# Tuning an antibody against a DUF4242 domain-containing protein

This site asks a binder to deal with opposite charges at close quarters. One helix presents arginines beside a hydrophobic isoleucine, another presents glutamates, and a glycine-rich loop offers backbone groups for hydrogen bonding. Covering such a surface costs its polar groups their water, so the binder must supply replacement partners while also fitting the shape.

The target is a DUF4242 domain-containing protein from an Actinomycetes bacterium, and the sequence may represent one domain of it.

Target sequence: MFVPRYLVQRNFGRVDDEHMKIRSTRSTELIDNQFTDIFWEHSHVVTTPDGDVKTFCIYRSPNEALVHEHAEALGGHTIEAIFEIGGDVEPADFRKH

The binder is an antibody Fv, made of heavy-chain (HC) and light-chain (LC) variable domains.

Starting design: VH: EVQLQQSGAELVKAGASVKLSCPASGLTIAKEFLHWVKQRPEQGLEWIGRISTRRGITKFDPKFQGKATITADTSSNTAYLQLSSLTSEDTAVYYCARSQDGAIDYWGQGTTLTVSS VL: DIQMTQSSSSFSVSLGDRVTITCKATEDVLLNVAWYQQKPGSAPRLLISGAYLLHTGVPSRFSGSGSGKDYTLSITSLQTEDVATYYCQQTYSDTITFGGGTKLEIK

The predicted pose of the binder on its target:
């Protein structure tokens, strides 16, 4: 059974690595104890030219409402976008064997 | 622009119930986390509860369980706080507020409730 | 539930001062602290979320710091418009709680 996947773009502002470790710990804690129907696949972390730390997080969740609830509980960020992921493409999908 | 335009002052007798309204503009109430906060005269802020309108789920401070009911009406874009069995301890200003990303970033102007004997 | 304690209920301050307001949680709240300003007759105003993140439109003389159970709000170069009551709030728990408030008063 497929569970929908969501891409969540967040901005944490100008923060250091220790701050981000604490946020990641909070996110894991929330998923393990409160949002047990959400699975955190992984996140891409970037630092913008302006020094902001942004994340592009991939979650599996039964619905978008739970993704919003998790974001509210996590705190300390600004949600820039939430997208439902329609699928993945890879170069191998377009190559002859 | 977001606005939470709370209803005007209320004077209510002890033992009665009251329903305070919070009409919203500049946001769609069906997609919000809405809070109610109590402040007695010259006292601190006291969280009553919130509604997650996307899920229709409420949470309350234990002190307000059975005392307060929080609802939202999407057709009128209005949130409500109902308080039952009013006493003088319920005399306060009641704030309607919206949170986003874990912080309450918009506050209504407050409704003053006075409970008379 | 998680209690938030602001140890000083009021401070006497002078214009231009650097002011530090403290807030202590009964548990580690993992940076889930917000700070609010309230002037008499007005609703509270968000200053800082996530212990550190300055809210849009808030002057840069306000800053937040802390970790674990101990958090602070700092105001550098106090202005007349900063005379208010300040509340911390934990957002870690589903049951949100506020500190008791710290009122700034001019000497």
């Amino acid at each position: 059974m497929f569970v929908p996947r969501y891409l969540v773009q967040r901005n944490f502002g100008r923060v250091d690595d220790e701050h981000m470790k604490i946020r990641s710990t909070r996110s894991t804690e929330l998923i393990d104890n409160q949002f047990t129907d959400i699975f955190w696949e992984h996140s891409h972390v970037v630092t913008t030219p302006d020094g902001d730390v942004k994340t592009f997080c991939i979650y599996r969740s039964p619905n978008e409402a739970l993704v919003h609830e998790h974001a509210e509980a996590l705190g300390g960020h600004t949600i820039e976008a939430i997208f439902e992921i329609g699928g993945d493409v890879e170069p191998a999908d377009f190559r002859k064997h | 622009e977001v606005q939470l335009q709370q209803s005007g002052a209320e004077l209510v007798k002890a033992g009665a119930s009251v329903k305070l309204s919070c009409p919203a503009s500049g946001l769609t109430i069906a997609k919000e986390f809405l809070h109610w906060v109590k402040q007695r005269p010259e006292q601190g802020l006291e969280w009553i509860g919130r509604i997650s309108t996307r899920r229709g789920i409420t949470k309350f401070d234990p002190k307000f369980q059975g005392k307060a009911t929080i609802t939202a009406d999407t057709s009128s874009n209005t949130a409500y706080l109902q308080l039952s069995s009013l006493t003088s301890e319920d005399t306060a200003v009641y704030y309607c507020a919206r949170s986003q990303d874990g912080a309450i970033d918009y506050w209504g102007q407050g409704t003053t409730l006075t409970v008379s004997s | 539930d998680i209690q938030m304690t602001q140890s000083s209920s009021s401070f006497s301050v002078s214009l231009g001062d650097r002011v530090t307001i403290t807030c202590k949680a009964t548990e580690d709240v993992l940076l889930n602290v917000a700070w609010y300003q309230q002037k008499p007759g007005s609703a509270p105003r968000l200053l800082i979320s996530g212990a550190y993140l300055l809210h849009t439109g808030v002057p840069s003389r306000f800053s937040g710091s802390g970790s674990g159970k101990d958090y602070t709000l700092s105001i550098t170069s106090l202005q007349t418009e900063d005379v208010a009551t300040y509340y911390c709030q934990q957002t870690y728990s589903d049951t949100i709680t506020f500190g008791g408030g710290t009122k700034l008063e001019i000497k």

Binder residues are marked HC or LC, and numbering runs sequentially along each chain instead of following an antibody scheme. All structures and outcomes here come from a model's predictions, with no assay behind them.

At the start, the HC loops face the target helix carrying His68, Glu69 and Glu72, and reach on toward target His77 and Ile79. The LC loops mainly cover the helix carrying target His19, Ile22, Arg23 and Arg26. Each trial makes one mutation in the best design so far and is judged against that design.

## Trial 1: LC Asn32 to Tyr

Changing LC Asn32 to Tyr is predicted to weaken binding. The asparagine, in CDR-L1, only grazes the target. Tyrosine packs against target Arg26 and Leu74 and hydrogen bonds to the Leu74 backbone. However, LC Leu30 loses its packing on target Ile22 and Arg26, and LC Tyr92 no longer packs on target Glu29. The ring seems to gain contacts at its neighbours' expense, so the asparagine stays.

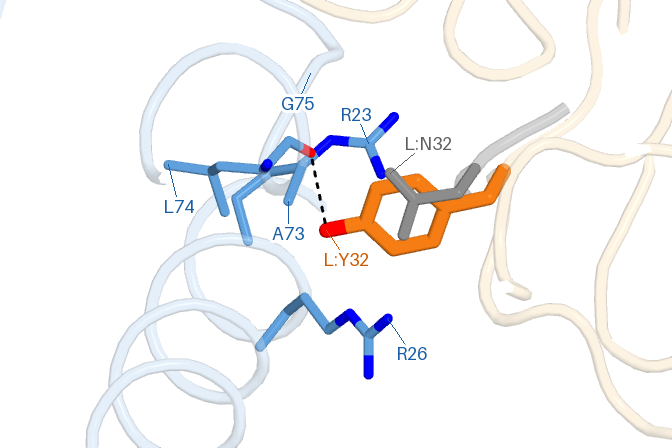
LC Asn32 to Tyr, with the old side chain in gray, the new one in orange, and target Arg23, Arg26, Ala73, Leu74 and Gly75 in blue. Here and below, any dashes link polar atoms that lie close in one sampled model; a bond that most other predictions lack is treated as absent in the text.

## Trial 2: HC Arg55 to Trp

Putting Trp in place of HC Arg55 is expected to hurt badly. In CDR-H2, the arginine lies against target Ala65, Leu66 and Glu69. With tryptophan, the model cannot settle on a reliable complex. A broad, rigid ring may not fit where a flexible chain does, though there are no dependable contacts to confirm this. The mutation is dropped.

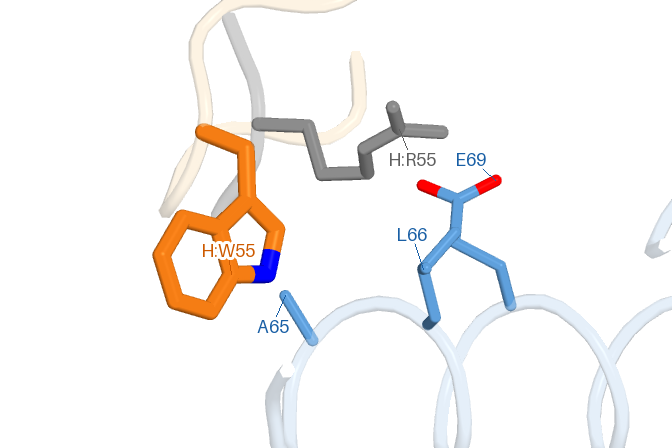
HC Arg55 to Trp, laid onto the earlier design's pose, beside target Ala65, Leu66 and Glu69.

## Trial 3: HC Arg54 to Tyr

Replacing HC Arg54 with Tyr is predicted to boost binding. Both side chains pack on target Ala65 and His68 from CDR-H2, but tyrosine adds a hydrogen bond to His68. A flat ring tipped with a hydroxyl plausibly suits histidine, offering both a packing surface and a polar partner. This becomes the best design so far.

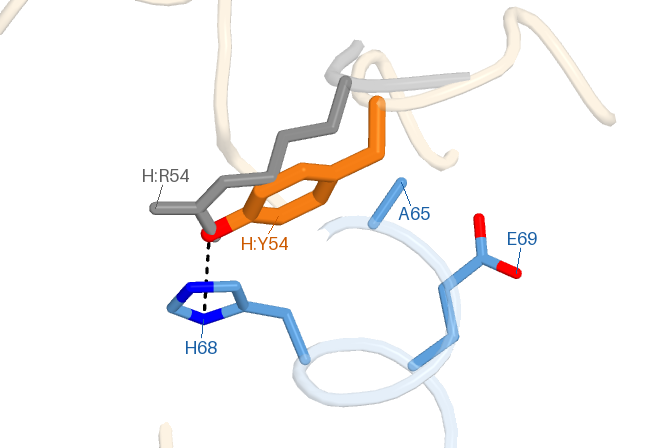
HC Arg54 to Tyr, near target Ala65, His68 and Glu69.

## Trial 4: LC Leu30 to Ile

With LC Leu30 changed to Ile, the design is less likely to bind, by the model. Leucine rests on target Ile22 and Arg26, whereas isoleucine merely brushes Ile22 and Arg23. LC Asn32 gains a hydrogen bond to target Arg23, but LC Tyr92 loses its bond to target Glu29. Isoleucine branches closer to the backbone, which probably spoils the fit despite its identical composition. Leucine is kept.

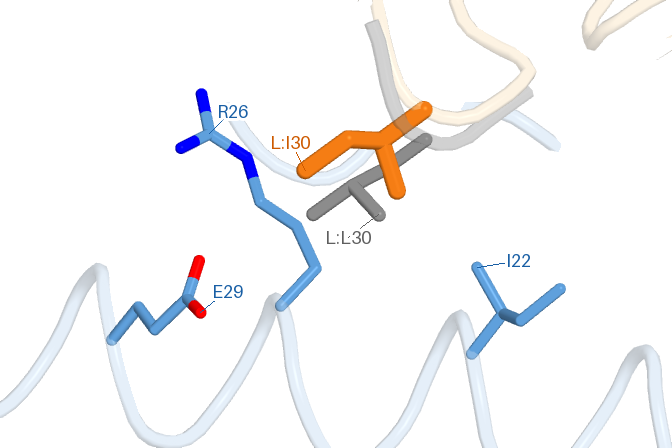
LC Leu30 to Ile, with target Ile22, Arg26 and Glu29.

## Trial 5: HC Tyr54 to Gly

Mutating HC Tyr54 to Gly is predicted to diminish binding sharply. The packing and hydrogen bond on target His68 vanish, leaving a faint touch on Ala65, and LC Tyr52 leaves target Val15. New contacts, from HC Phe33 to target His68 and from LC Asn32 to target Arg23, do not appear to compensate. Glycine may also loosen the loop. Tyrosine remains.

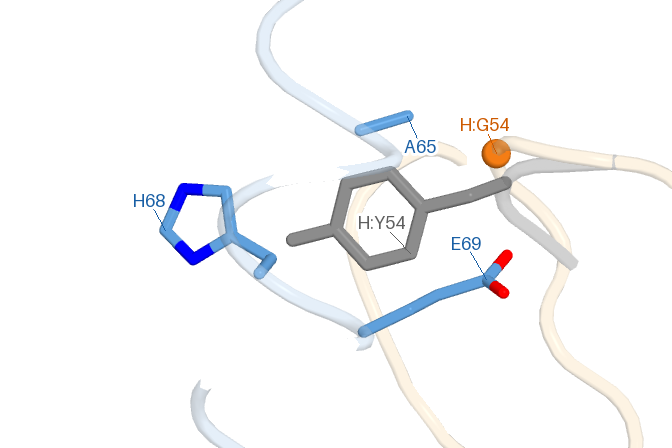
HC Tyr54 to Gly, beside target Ala65, His68 and Glu69.

## Trial 6: HC Gly102 to Met

The change from HC Gly102 to Met is predicted to weaken binding greatly. This CDR-H3 glycine hydrogen bonds to target Glu72 through its own backbone, including a bond to the glutamate's backbone. The methionine variant yields no trustworthy structure of the complex. Such a close approach probably leaves little room for a side chain, and glycine is retained.

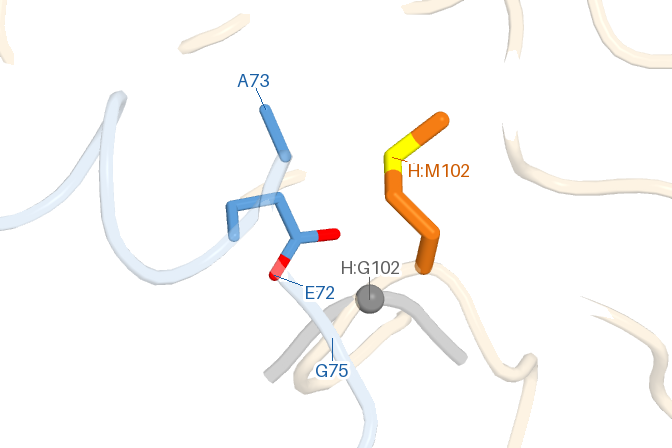
HC Gly102 to Met, with target Glu72, Ala73 and Gly75.

## Trial 7: HC Ser99 to Phe

A large loss of binding is predicted when HC Ser99 becomes Phe. The serine, also in CDR-H3, hydrogen bonds to target Glu72, and a small hydroxyl is a natural partner for a carboxylate. Phenylalanine removes that group and adds considerable bulk. The model cannot place this variant with confidence, so either could be responsible. Serine stays.

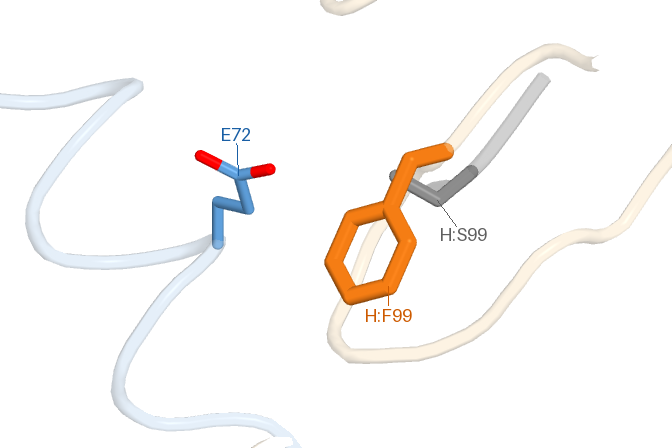
HC Ser99 to Phe, next to target Glu72.

## Trial 8: HC Tyr54 to His

Swapping HC Tyr54 for His is expected to hurt. Histidine preserves the packing on target Ala65 and His68 but makes no hydrogen bond to His68. Elsewhere, LC Asn32 bonds to target Arg23 and LC Tyr52 loses target Val15. Together with the arginine and glycine results, this suggests that packing helps here and that tyrosine's long reach to a polar partner adds to it. Tyrosine is kept.

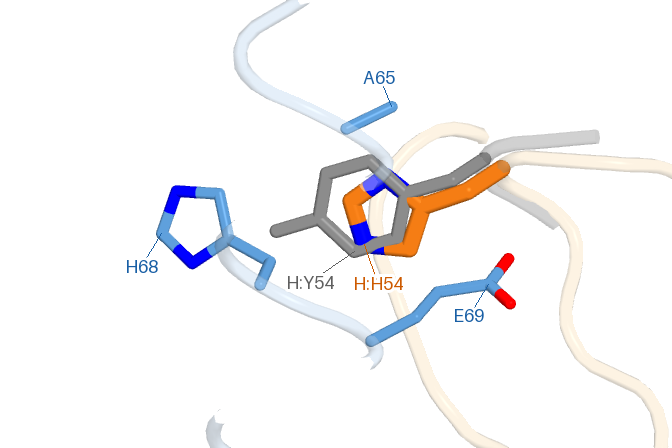
HC Tyr54 to His, near target Ala65, His68 and Glu69.

## Trial 9: LC Ile96 to Trp

Changing LC Ile96 to Trp is predicted to strengthen binding. The isoleucine, in CDR-L3, has no consistent contact with the target. Tryptophan just reaches target Glu72, while LC Tyr52 loses its packing on target Val15. These contacts hardly explain the gain, though the larger ring may fill space or brace nearby loops. The mutation is carried forward alongside HC Tyr54.

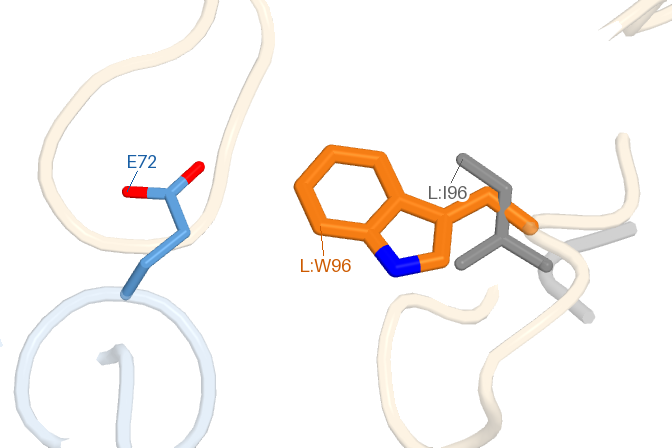
LC Ile96 to Trp, with target Glu72.

## Trial 10: HC Asp101 to Thr

With Thr replacing HC Asp101, the design is more likely to bind, by the model. Aspartate packs on target His77 and Thr78 and hydrogen bonds to the Ile79 backbone. Threonine instead packs on target His77 and Ile79, bonds to the His77 backbone, and forms a backbone-to-backbone bond with Gly76. Both use their own backbone to bond to target Glu72.

Elsewhere, HC Gly102 regains its backbone-to-backbone bond with target Glu72, HC Phe33 packs on target His68, and LC Tyr52 returns to target Val15, although LC Leu31 stops packing on target Arg23. Threonine's hydroxyl and methyl seem suited to this mix of backbone and hydrophobic surface, and removing a negative charge near Glu72 may also help. The mutation joins the best design so far.

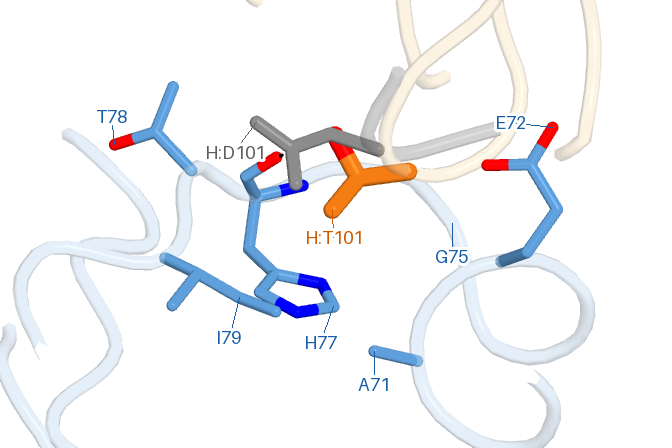
HC Asp101 to Thr, among target Ala71, Glu72, Gly75, His77, Thr78 and Ile79.

## Trial 11: HC Thr53 to Gly

Mutating HC Thr53 to Gly leaves predicted binding essentially unchanged. Neither residue makes a lasting target contact from this CDR-H2 position. HC Phe33 loses its packing on target His68, apparently at little cost. With nothing gained, threonine stays.

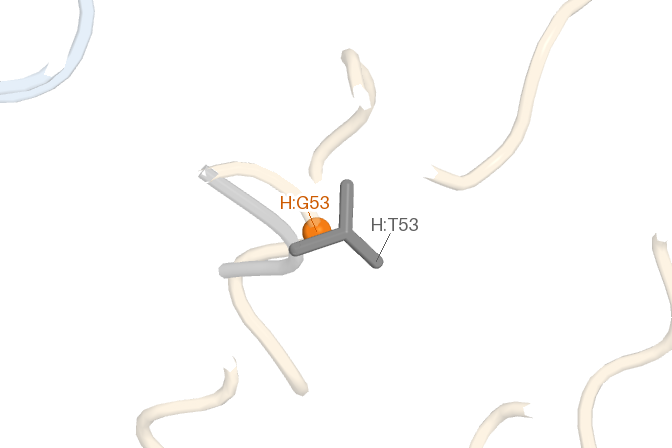
HC Thr53 to Gly, with no target residue close enough to be drawn.

## Trial 12: HC Ser99 to Tyr

Substituting Tyr for HC Ser99 is predicted to diminish binding severely. As with phenylalanine, no reliable complex emerges. Tyrosine has a hydroxyl, but carries it much farther from the backbone than the serine hydroxyl that bonds to target Glu72. The two aromatic results suggest that space is tight and that a hydroxyl helps only if correctly placed. Serine is retained.

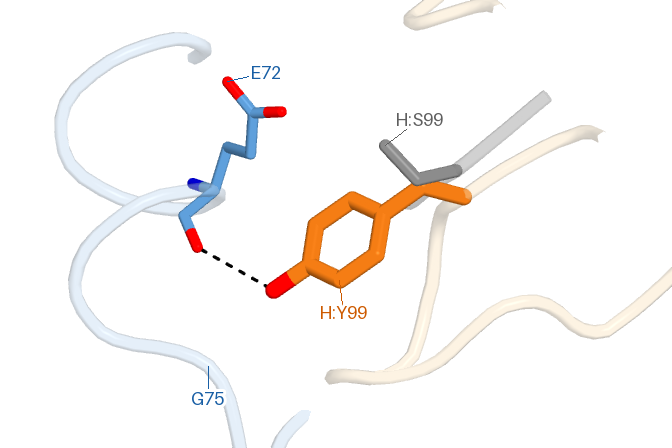
HC Ser99 to Tyr, near target Glu72 and Gly75.

## Trial 13: HC Phe33 to Trp

Enlarging HC Phe33 to Trp is expected to hurt a great deal. From CDR-H1, phenylalanine packs on target His68, Glu69 and Glu72. Tryptophan keeps the glutamate packing and adds a hydrogen bond to Glu69, while the LC Leu31 backbone gains one to target Arg23. Yet both this position and HC Tyr54 lose hold of target His68, and HC Arg55 leaves target Leu66. The bigger ring probably displaces CDR-H2, so the mutation is set aside.

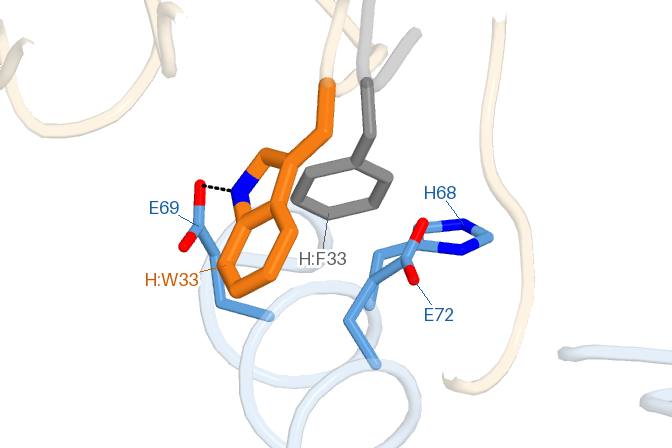
HC Phe33 to Trp, against target His68, Glu69 and Glu72.

## Trial 14: HC Arg55 to Gln

Predicted binding stays about the same when HC Arg55 becomes Gln. By now the arginine packs on target Leu66 and Glu69 and forms a salt bridge with Glu69. Glutamine keeps only the Glu69 packing. The salt bridge thus seems dispensable, perhaps because water competes well for these charges. Given the tryptophan result, a slim, flexible side chain may matter more than charge. Arginine remains.

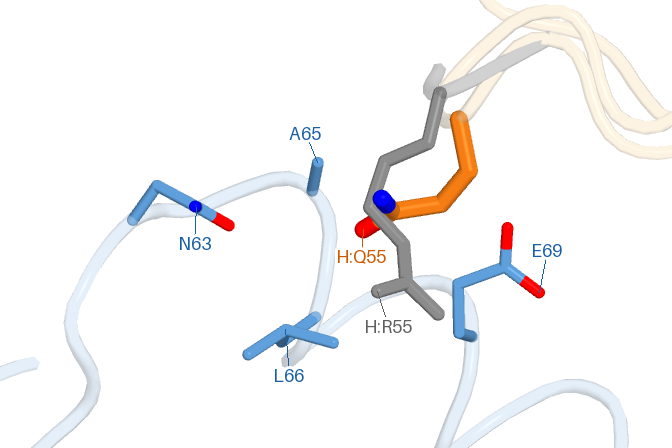
HC Arg55 to Gln, with target Asn63, Ala65, Leu66 and Glu69.

## Trial 15: LC Leu31 to Lys

Changing LC Leu31 to Lys is predicted to weaken binding markedly. Both residues pack on target His19 and Ile22 from CDR-L1. The lysine's backbone adds a hydrogen bond to target Arg23, and LC Asp94 bonds to target Gln34, so the contacts do not explain the loss. A positive charge may be costly beside hydrophobic Ile22 and positive Arg23. Leucine is kept.

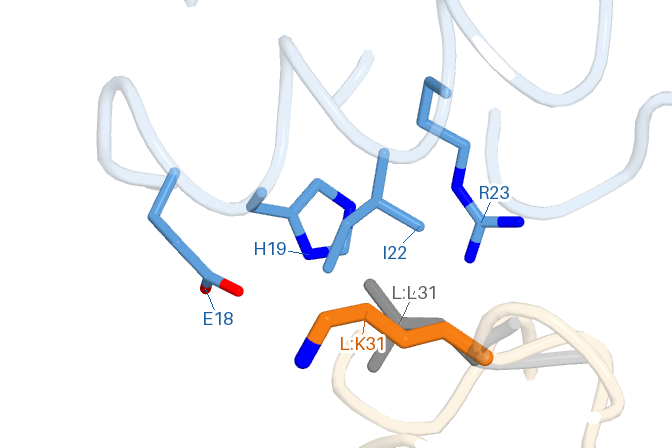
LC Leu31 to Lys, beside target Glu18, His19, Ile22 and Arg23.

## Trial 16: HC Gln100 to His

Replacing HC Gln100 with His is expected neither to help nor to hurt appreciably. Each only skims target Glu72. Although it lies between closely engaged CDR-H3 residues, this side chain appears to contribute little. Glutamine stays.

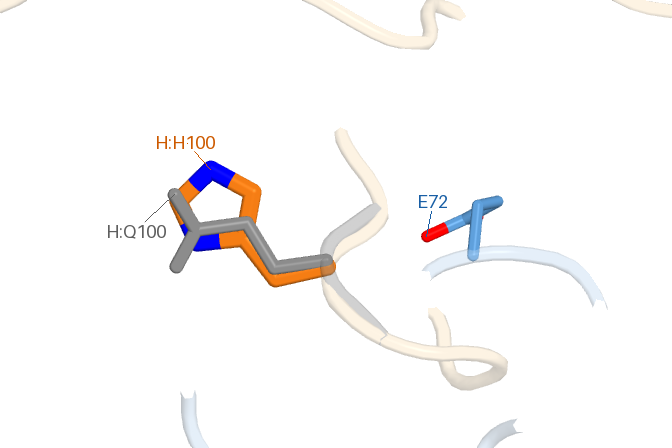
HC Gln100 to His, near target Glu72.

## Trial 17: LC Gly50 to Ile

With LC Gly50 mutated to Ile, the design is far less likely to bind, by the model. The glycine backbone, in CDR-L2, hydrogen bonds to target Arg23. Isoleucine trades this for packing on target Arg23, Gly75 and Gly76. Some contacts appear elsewhere, including LC Leu53 on target Gly76. However, HC Thr101 loses its bond to the target His77 backbone, HC Phe33 leaves target His68, and HC Arg55 stops packing on target Glu69. The added bulk may act as a wedge that shifts the whole antibody. Glycine is retained.

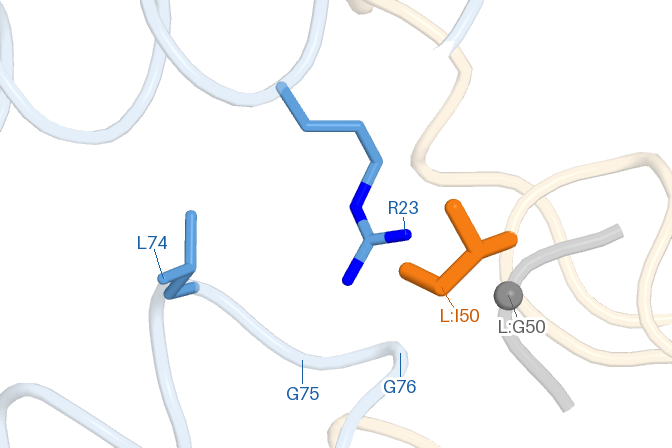
LC Gly50 to Ile, with target Arg23, Leu74, Gly75 and Gly76.

## The final design

The best design overall combines HC Arg54 to Tyr, LC Ile96 to Trp and HC Asp101 to Thr.

Final sequence: VH: EVQLQQSGAELVKAGASVKLSCPASGLTIAKEFLHWVKQRPEQGLEWIGRISTYRGITKFDPKFQGKATITADTSSNTAYLQLSSLTSEDTAVYYCARSQTGAIDYWGQGTTLTVSS VL: DIQMTQSSSSFSVSLGDRVTITCKATEDVLLNVAWYQQKPGSAPRLLISGAYLLHTGVPSRFSGSGSGKDYTLSITSLQTEDVATYYCQQTYSDTWTFGGGTKLEIK

It is predicted to bind far better than the starting design, and the model is confident in its interface. In this structure, LC Trp96 packs against target Glu72.

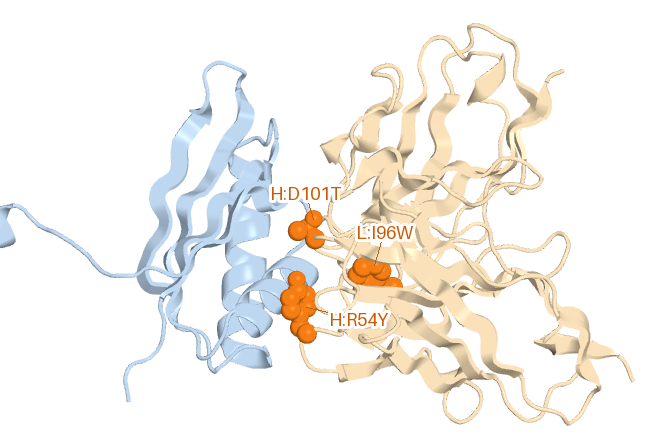
The whole final complex, with the target in pale blue, the binder in pale orange and the side chains that differ from the start as orange spheres.

## What this target wants from a binder

The predictions favor a close fit around target Glu72, with a small hydroxyl at HC Ser99, no side chain at HC Gly102, and a large ring at LC Trp96. Neutral HC Thr101 is preferred over aspartate against the target stretch from Gly76 to Ile79. Along target His68 and Glu69, the model favors the moderate ring of HC Phe33, the ring and hydroxyl of HC Tyr54, and a flexible polar residue at HC position 55, which need not be charged.

On the other helix, the predictions favor LC Leu30 and LC Leu31 over target Ile22, with LC Gly50 free to offer its backbone to target Arg23. HC Ser52, LC Tyr52, LC Leu53 and LC Tyr92 also make contacts, but their preferences are untested. HC positions 53 and 100 tolerate the changes tried.

The predictions argue against added bulk at HC positions 33, 55, 99 and 102 or LC positions 32 and 50, against isoleucine at LC position 30, and against lysine at LC position 31. In these models, a new contact is often not worth having if it disturbs the ones around it.